A tryptophan on a strand of the target, grouped with a leucine, a tyrosine and a phenylalanine, gives this site a hydrophobic patch with several arginines nearby. The target is a bacterial zinc- or iron-chelating domain-containing protein, and its designed partner is a 66-residue minibinder. All structures and binding effects described here are computed, and none has been measured.

Target sequence: MTDTQNHVCARCAAESGTCCTLEPGLEEYCFPLSAEERAAMEEAGARERHFCRQANTSAFVDNLCRLFGAEAGRIRALFPASGFHDRLAVTKAGACALLGRQGCRLPRSARPYYCRLYPFWIRDGRQLYFQFSQCMAQKEAAGTAALLSSLGLSNADILDLYQRLRRAWALPENA

Starting binder: NKVSVWRYVRVKMTKKELDEVIEELLEKNPEAKNLMVNVKGGTAVVYIAEEFADDFLKVVDEYKKR

Modelled complex:
Amino acid sequence: MTDTQNHVCARCAAESGTCCTLEPGLEEYCFPLSAEERAAMEEAGARERHFCRQANTSAFVDNLCRLFGAEAGRIRALFPASGFHDRLAVTKAGACALLGRQGCRLPRSARPYYCRLYPFWIRDGRQLYFQFSQCMAQKEAAGTAALLSSLGLSNADILDLYQRLRRAWALPENA
Amino acid sequence: NKVSVWRYVRVKMTKKELDEVIEELLEKNPEAKNLMVNVKGGTAVVYIAEEFADDFLKVVDEYKKR
Repeated sequence: MTDTQNHVCARCAAESGTCCTLEPGLEEYCFPLSAEERAAMEEAGARERHFCRQANTSAFVDNLCRLFGAEAGRIRALFPASGFHDRLAVTKAGACALLGRQGCRLPRSARPYYCRLYPFWIRDGRQLYFQFSQCMAQKEAAGTAALLSSLGLSNADILDLYQRLRRAWALPENA
Repeated sequence: NKVSVWRYVRVKMTKKELDEVIEELLEKNPEAKNLMVNVKGGTAVVYIAEEFADDFLKVVDEYKKR
């Protein structure tokens, strides 16, 4: 636990909340919540209004397949076109329903793995981060190592969170 | 259906330089958003839609001439 991560995230949340806000109409690109993650959120105080049931539209599935690369076939099997998934609910302005003045209202340990990983991701064995010009942490960091440090994360933390995310979706480890 | 082919591009740039190049790319090509990056020791790996890869490299080349 580091005060540096809390300071950067607190400043970002106080000014804009940009990483927890999506443009209205782009809800199909929200990362899905596994049953494990929803249960942990509910244990920490999340209520029905903090979740949304979303259809597995082609836009949702295609975007998720892009994130998983070579594993797209497994992703399509998990999210059949006739089905639904849970996602975080958003306000009319696009902000996560759990976003408070000091950032996310959930304790970090109860947050979805995708949220705990953000902006980092792993695709085809490559660690990457989503480029987002409004992110204060990204604006302030001189490189990927500095970005990790400012968020209180290590490469090992990213791998661990990614593996937990994969297990939550019954995906093979180390893929 | 608008599924684009995406690929990795490797360039020699610092993060500060890459941020400026990406800002310029997105100003001219807003649809090139949602890219992912990693920057280590002056080398950047960029995951970008194929249709914007050449535009990205053009902006990189022009930036380096300044």

The binder's second strand pairs with the target's backbone and sets Met36 against target Trp121, Leu128, Tyr129 and Phe130. Its first and third strands face target Arg66, Arg123 and Arg126. Each design is made from, and compared with, the best so far, called the reference.

## Design 1: Ile22

With Ile22 to Glu in the binder's first helix, the target is predicted to be engaged about as well as by the reference. Packing against target Gln131 gives way to a salt bridge with target Arg66, in a different pose. The exchange may simply be an even one, and Ile22 stays.

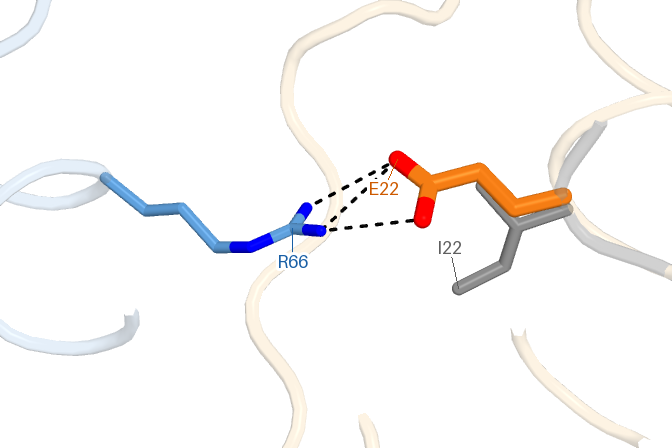
Ile22 (gray) to Glu (orange) beside target Arg66 (blue), with the old binder laid onto the new pose. These views use one predicted model apiece and draw its polar contacts as dashes; the discussion ignores those that don't recur across predictions.

## Design 2: Arg10 and Leu26

Changing binder Arg10 to Ala and Leu26 to Ser would probably compromise binding. Arg10, on the first strand, lies near the like charge of target Arg126, while the helical Leu26 grazes target Gln131. The variant cannot be placed reliably, so any relief of repulsion is apparently outweighed, through either substitution or both.

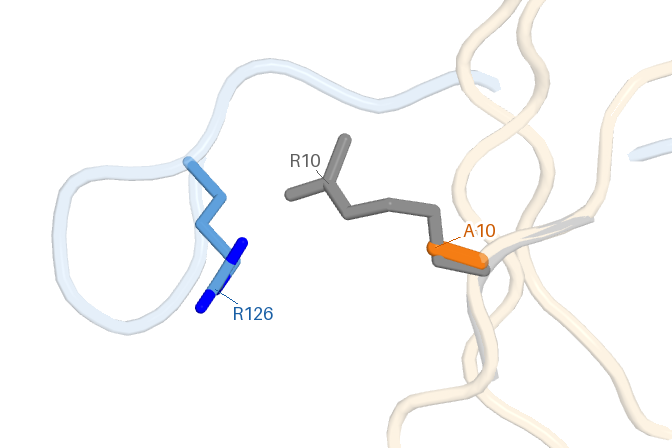
Arg10 to Ala near target Arg126, overlaid on the reference pose.

## Design 3: Val37

Relative to the reference, Val37 to Tyr seems to disfavor the modelled complex. This second-strand valine pairs backbones with target Tyr129 and rests against it. No dependable pose emerges with tyrosine, whose ring may crowd the paired strands.

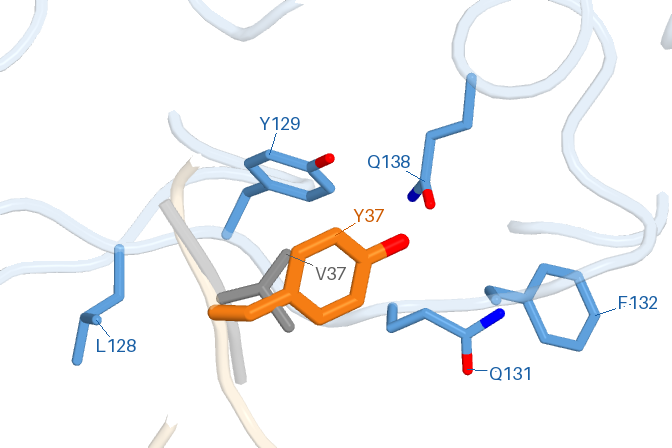
Val37 to Tyr near target Tyr129 and Gln131, overlaid on the reference pose.

## Design 4: Tyr8 and Lys15

For predicted binding, Tyr8 to Arg with Lys15 to Asn is very harmful. Binder Tyr8 hydrogen-bonds to target Arg123 and leans on Arg126, while Lys15 reaches from the binder's first helix to the backbone of target Gln138 and Ala141. Arginine may be repelled and asparagine may fall short, but the pose is uncertain and neither effect is isolated.

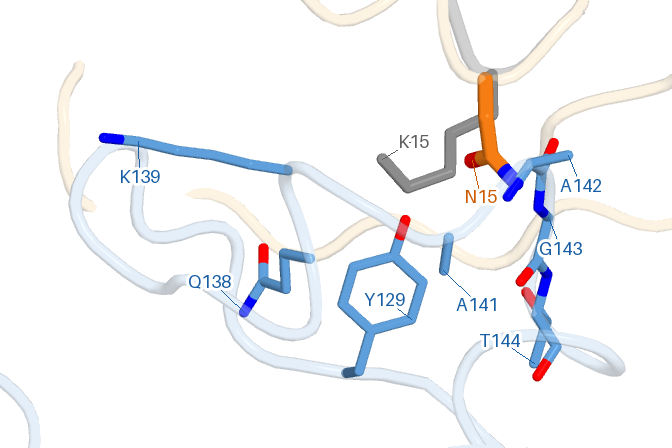
Lys15 to Asn near target Gln138 and Ala141, overlaid on the reference pose.

## Design 5: Asp19

The Asp19 to Ser variant is expected to bind far less tightly than the reference. Asp19, in the binder's first helix, only brushes target Gln138, yet the variant has no reliable pose. The contacts do not explain so large a loss.

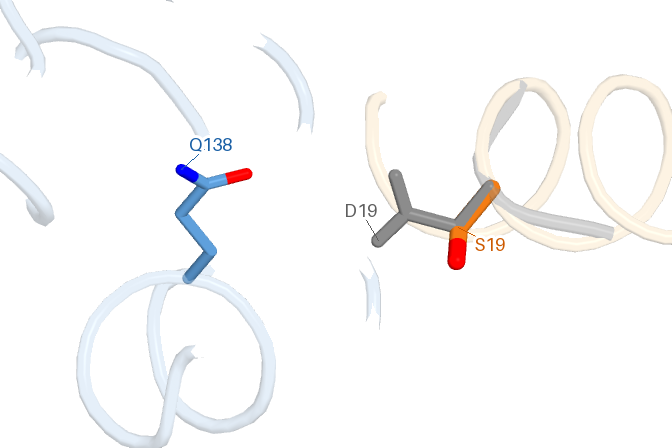
Asp19 to Ser near target Gln138, overlaid on the reference pose.

## Design 6: Tyr47

With Tyr47 to Gln in place, predicted engagement is far worse. On the binder's third strand, tyrosine lies against target Arg66 and Arg123 and hydrogen-bonds to the latter. Glutamine leaves the pose unresolved, perhaps because it offers the arginines no broad surface to rest on.

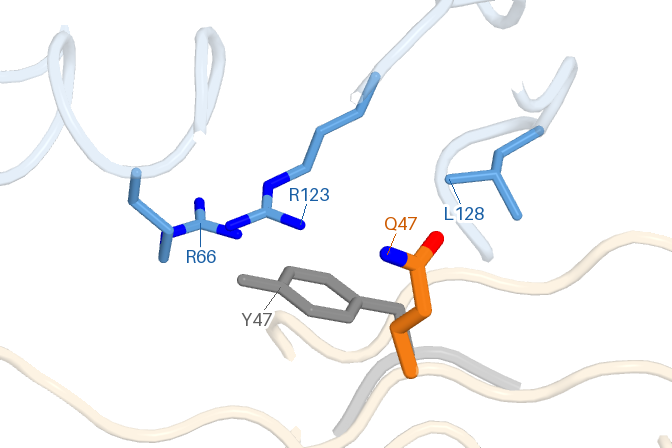
Tyr47 to Gln near target Arg66 and Arg123, overlaid on the reference pose.

## Design 7: Asn38

Changing Asn38 to Asp is predicted to improve binding greatly. On the second strand, asparagine hydrogen-bonds to the backbone of target Gln127 and touches target Leu128 and Thr144. Aspartate instead hydrogen-bonds to Thr144, and binder Tyr8 loses its packing against target Arg126. A carboxylate is a strong acceptor, and its charge plausibly suits this arginine-rich surface. This design replaces the starting binder as the reference.

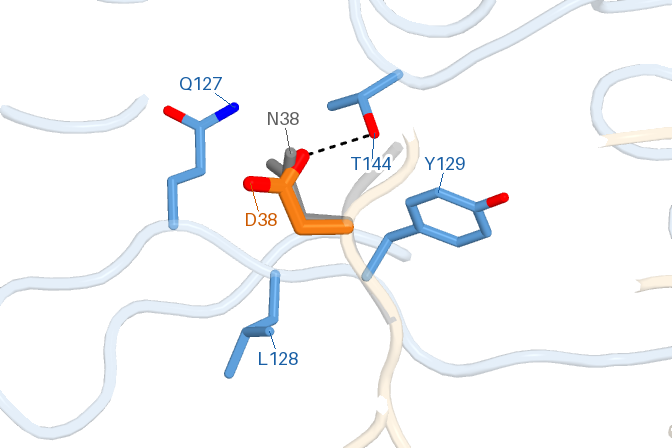
Asn38 to Asp with target Gln127, Leu128 and Thr144.

## Design 8: Tyr47

Relative to the new reference, Tyr47 to Leu seems to strongly disfavor the computed complex. Tyrosine both packs against and hydrogen-bonds to target Arg123, whereas the leucine variant cannot be placed with confidence. In this sequence, at least, the ring or its hydroxyl appears to matter.

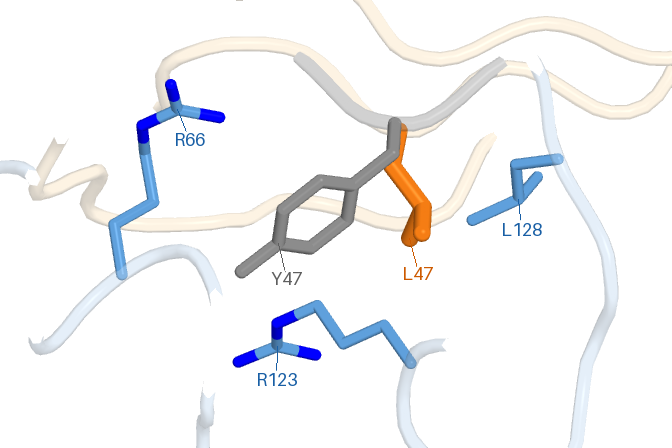
Tyr47 to Leu near target Arg66 and Arg123, overlaid on the reference pose.

## Design 9: Ile22 and Leu35

For modelled binding, Ile22 to Leu with Leu35 to Ala is very damaging. Both original residues press against target Gln131, and Leu35, in a binder loop, also pairs with its backbone. No trustworthy pose remains. Looser packing around Gln131 is a possible cause, though the blame cannot be divided.

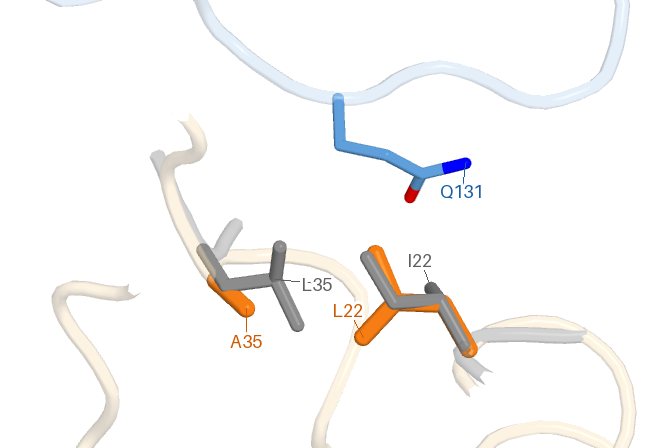
Ile22 to Leu and Leu35 to Ala around target Gln131, overlaid on the reference pose.

## Design 10: Val5 and Tyr47

The variant combining Val5 to Lys and Tyr47 to Leu is expected to bind more tightly than the reference. Leu47 keeps the packing against target Arg123 without the hydrogen bond, and binder position 5, in a loop, makes no lasting contact before or after. Only Lys5 separates this design from design 8, so it appears to make leucine acceptable, for reasons the contacts do not reveal. Both substitutions join Asp38 in the reference.

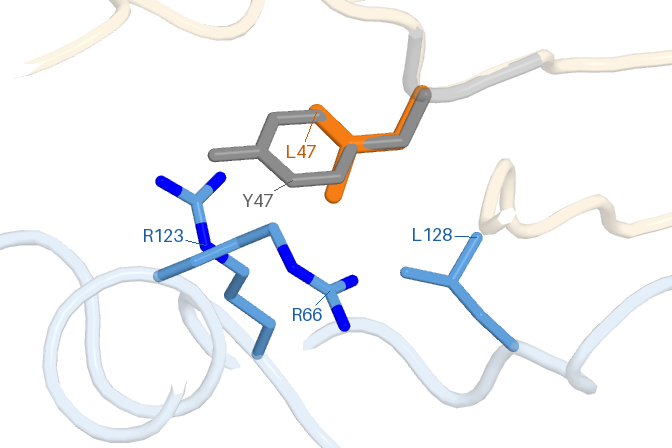
Tyr47 to Leu with target Arg66, Arg123 and Leu128.

## Design 11: Ser4

With Ser4 to Gly in place, the target is engaged about as well as before in the model. Neither residue holds a steady contact from this binder loop, and the reference is unchanged.

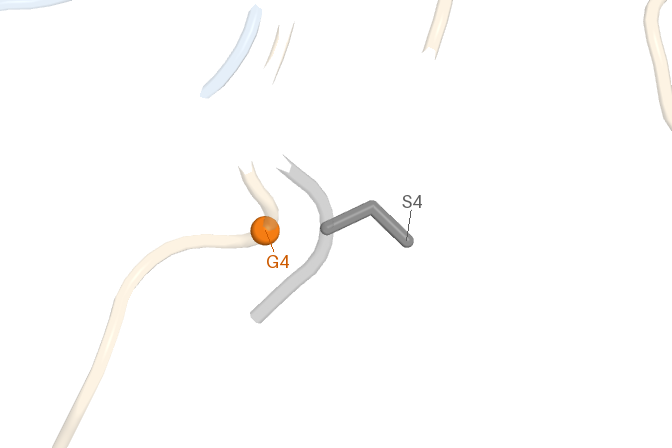
Ser4 to Gly, with no target residue close enough to draw.

## Design 12: Ala53

Changing Ala53 to Ile would probably leave binding about the same. The position lies in the binder's second helix and has no persistent target contact with either side chain. Alanine stays.

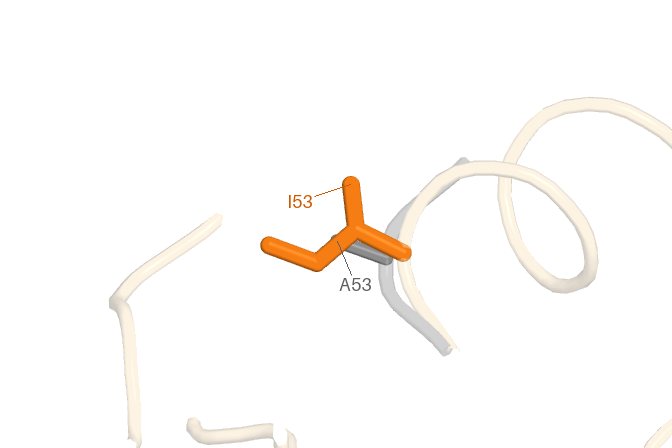
Ala53 to Ile, with no target residue within drawing range.

## Design 13: Leu47

Relative to the reference, Leu47 to Asp seems to leave predicted complex formation unaffected. Packing against target Arg123 is replaced by salt bridges to target Arg66 and Arg123. Meanwhile binder Tyr8 gains contact with target Leu128 and loses its hydrogen bond to target Asp124. That loss, and the cost of stripping water from charges, may cancel the gain. Leu47 is kept.

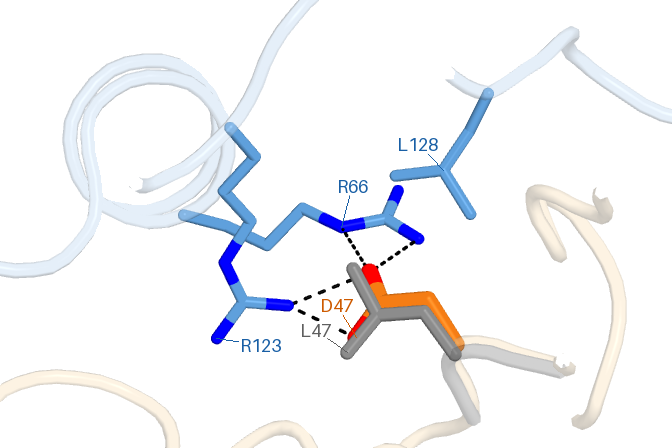
Leu47 to Asp with target Arg66, Arg123 and Leu128.

## Design 14: Val37 and Asp38

For computed binding, Val37 to Gly with Asp38 to Ser is very harmful. The original pair holds target Tyr129 and Thr144, and the variant finds no convincing pose. Glycine may loosen the strand and serine removes a charge, but their shares are unknown.

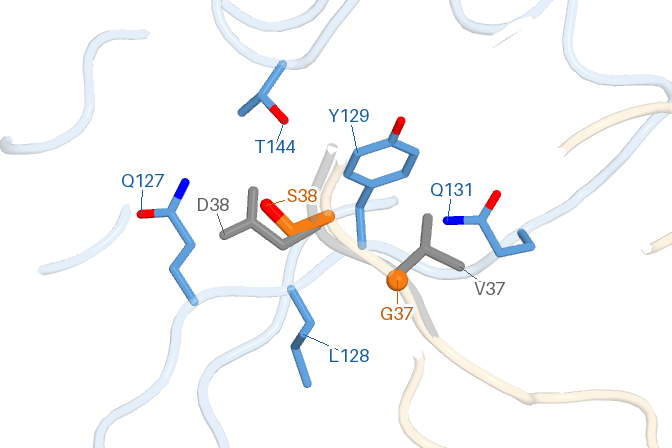
Val37 to Gly and Asp38 to Ser near target Tyr129 and Thr144, overlaid on the reference pose.

## Design 15: Ile22 and Asp38

The variant with Ile22 to His and Asp38 to Ser is predicted to bind far less tightly. Histidine still touches target Gln131, which gains a hydrogen bond from binder Asp19. Ser38 trades target Thr144 for Arg126 and the Gln127 backbone, while binder Val39 and Asn34 lose their backbone bonds to target Thr144 and Arg66, respectively. Release of Thr144 is a plausible cause, although neither substitution is tested alone.

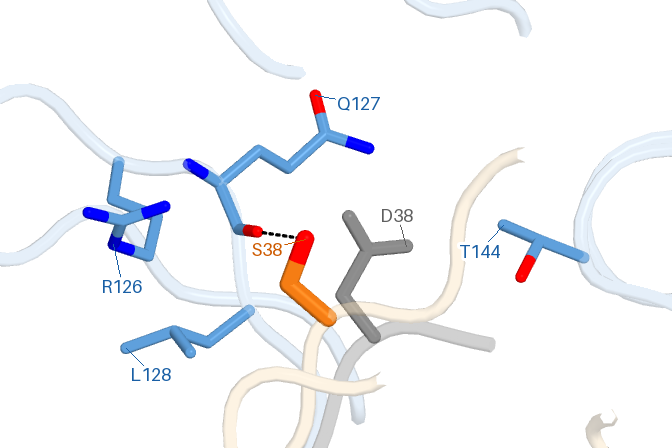
Asp38 to Ser with target Arg126, Gln127 and Thr144.

## Design 16: Tyr8 and Leu26

With binder Tyr8 to Gln and Leu26 to Lys in place, modelled engagement is worse. Tyrosine's hydrogen bonds to target Arg123 and Asp124 give way to one between glutamine and target Arg126, and Lys26 bonds to target Gln131. Binder Trp6, Val37 and Leu47 gain packing, but Asn34 loses its bond to target Arg66 and Leu35 its packing against Gln131. The new contacts apparently fail to repay the old.

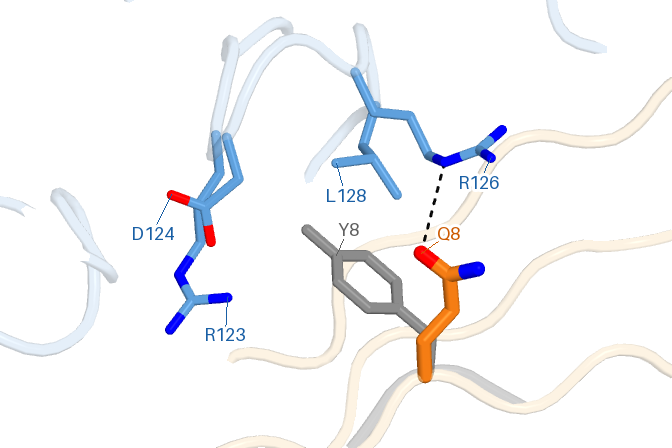
Tyr8 to Gln with target Arg123, Asp124 and Arg126.

## Design 17: Asp38

Changing Asp38 to Phe is expected to compromise binding severely. The hydrogen bond to target Thr144 disappears, the ring settles against the target's Leu26 and Tyr29, and binder Asn34 releases target Arg66. This single substitution suggests that hydrophobic bulk cannot stand in for the small charged acceptor.

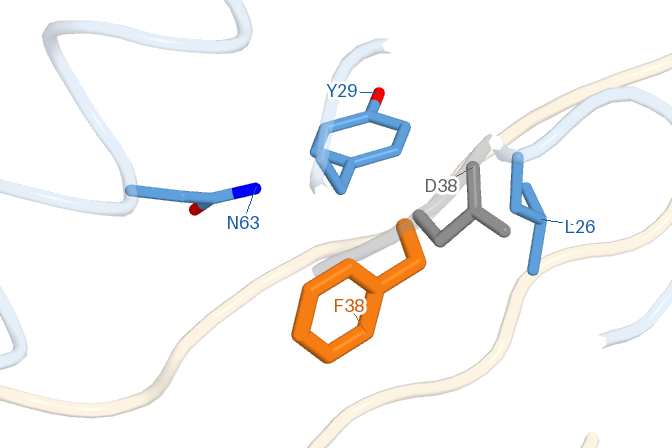
Asp38 to Phe with target Leu26 and Tyr29, the old binder laid onto the new pose.

## Design 18: Val3

Relative to the reference, Val3 to Asp seems to make little difference to predicted binding. This loop valine only skims target Asp62 and Arg76, so there is probably little to lose. Aspartate makes no stable contact, while binder Leu47 gains packing against target Leu128. Val3 stays.

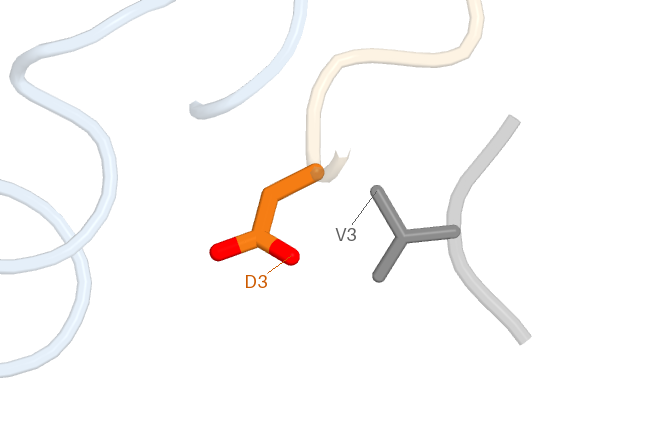
Val3 to Asp, the old binder laid onto the new pose, with no target residue near enough to draw.

## What the target favors

The best is design 10, which carries Val5 to Lys, Asn38 to Asp and Tyr47 to Leu. It has a confidently modelled interface and is predicted to bind far better than the starting binder.

Final binder: NKVSKWRYVRVKMTKKELDEVIEELLEKNPEAKNLMVDVKGGTAVVLIAEEFADDFLKVVDEYKKR

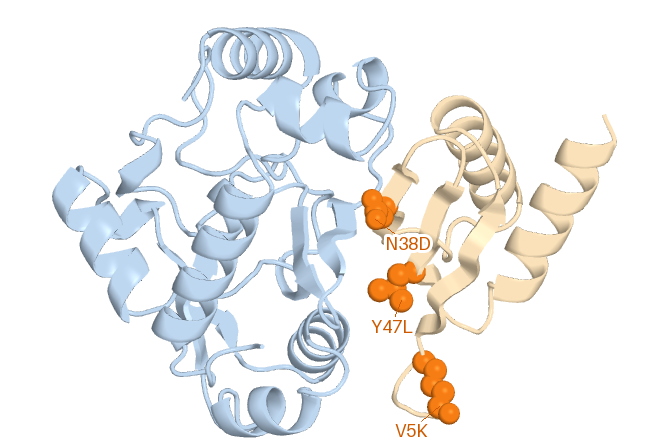
The final complex, with the target pale blue, the binder pale orange and the substituted side chains as orange spheres.

The predictions favor a binder whose Leu35, Val37 and Val39 pair backbones with target Gln131, Tyr129 and Thr144, with binder Met36 covering the hydrophobic patch. The clearest preference is for aspartate at binder position 38, bonded to Thr144. Around this core, the favored designs keep Tyr8 beside target Arg123, Lys15 against the backbone of target Gln138 and Ala141, and Asp19, whose role is unexplained.

Binder position 47 depends on context. Tyrosine fares best alongside Val5, whereas with Lys5 either leucine or aspartate serves, so added salt bridges are no assurance of gain. The substitutions tried at positions 3, 4 and 53 matter little. The predictions argue against aromatic bulk at 37 or 38 and, on the weaker evidence of paired substitutions, against trimming the side chains at 35, 37 and 38.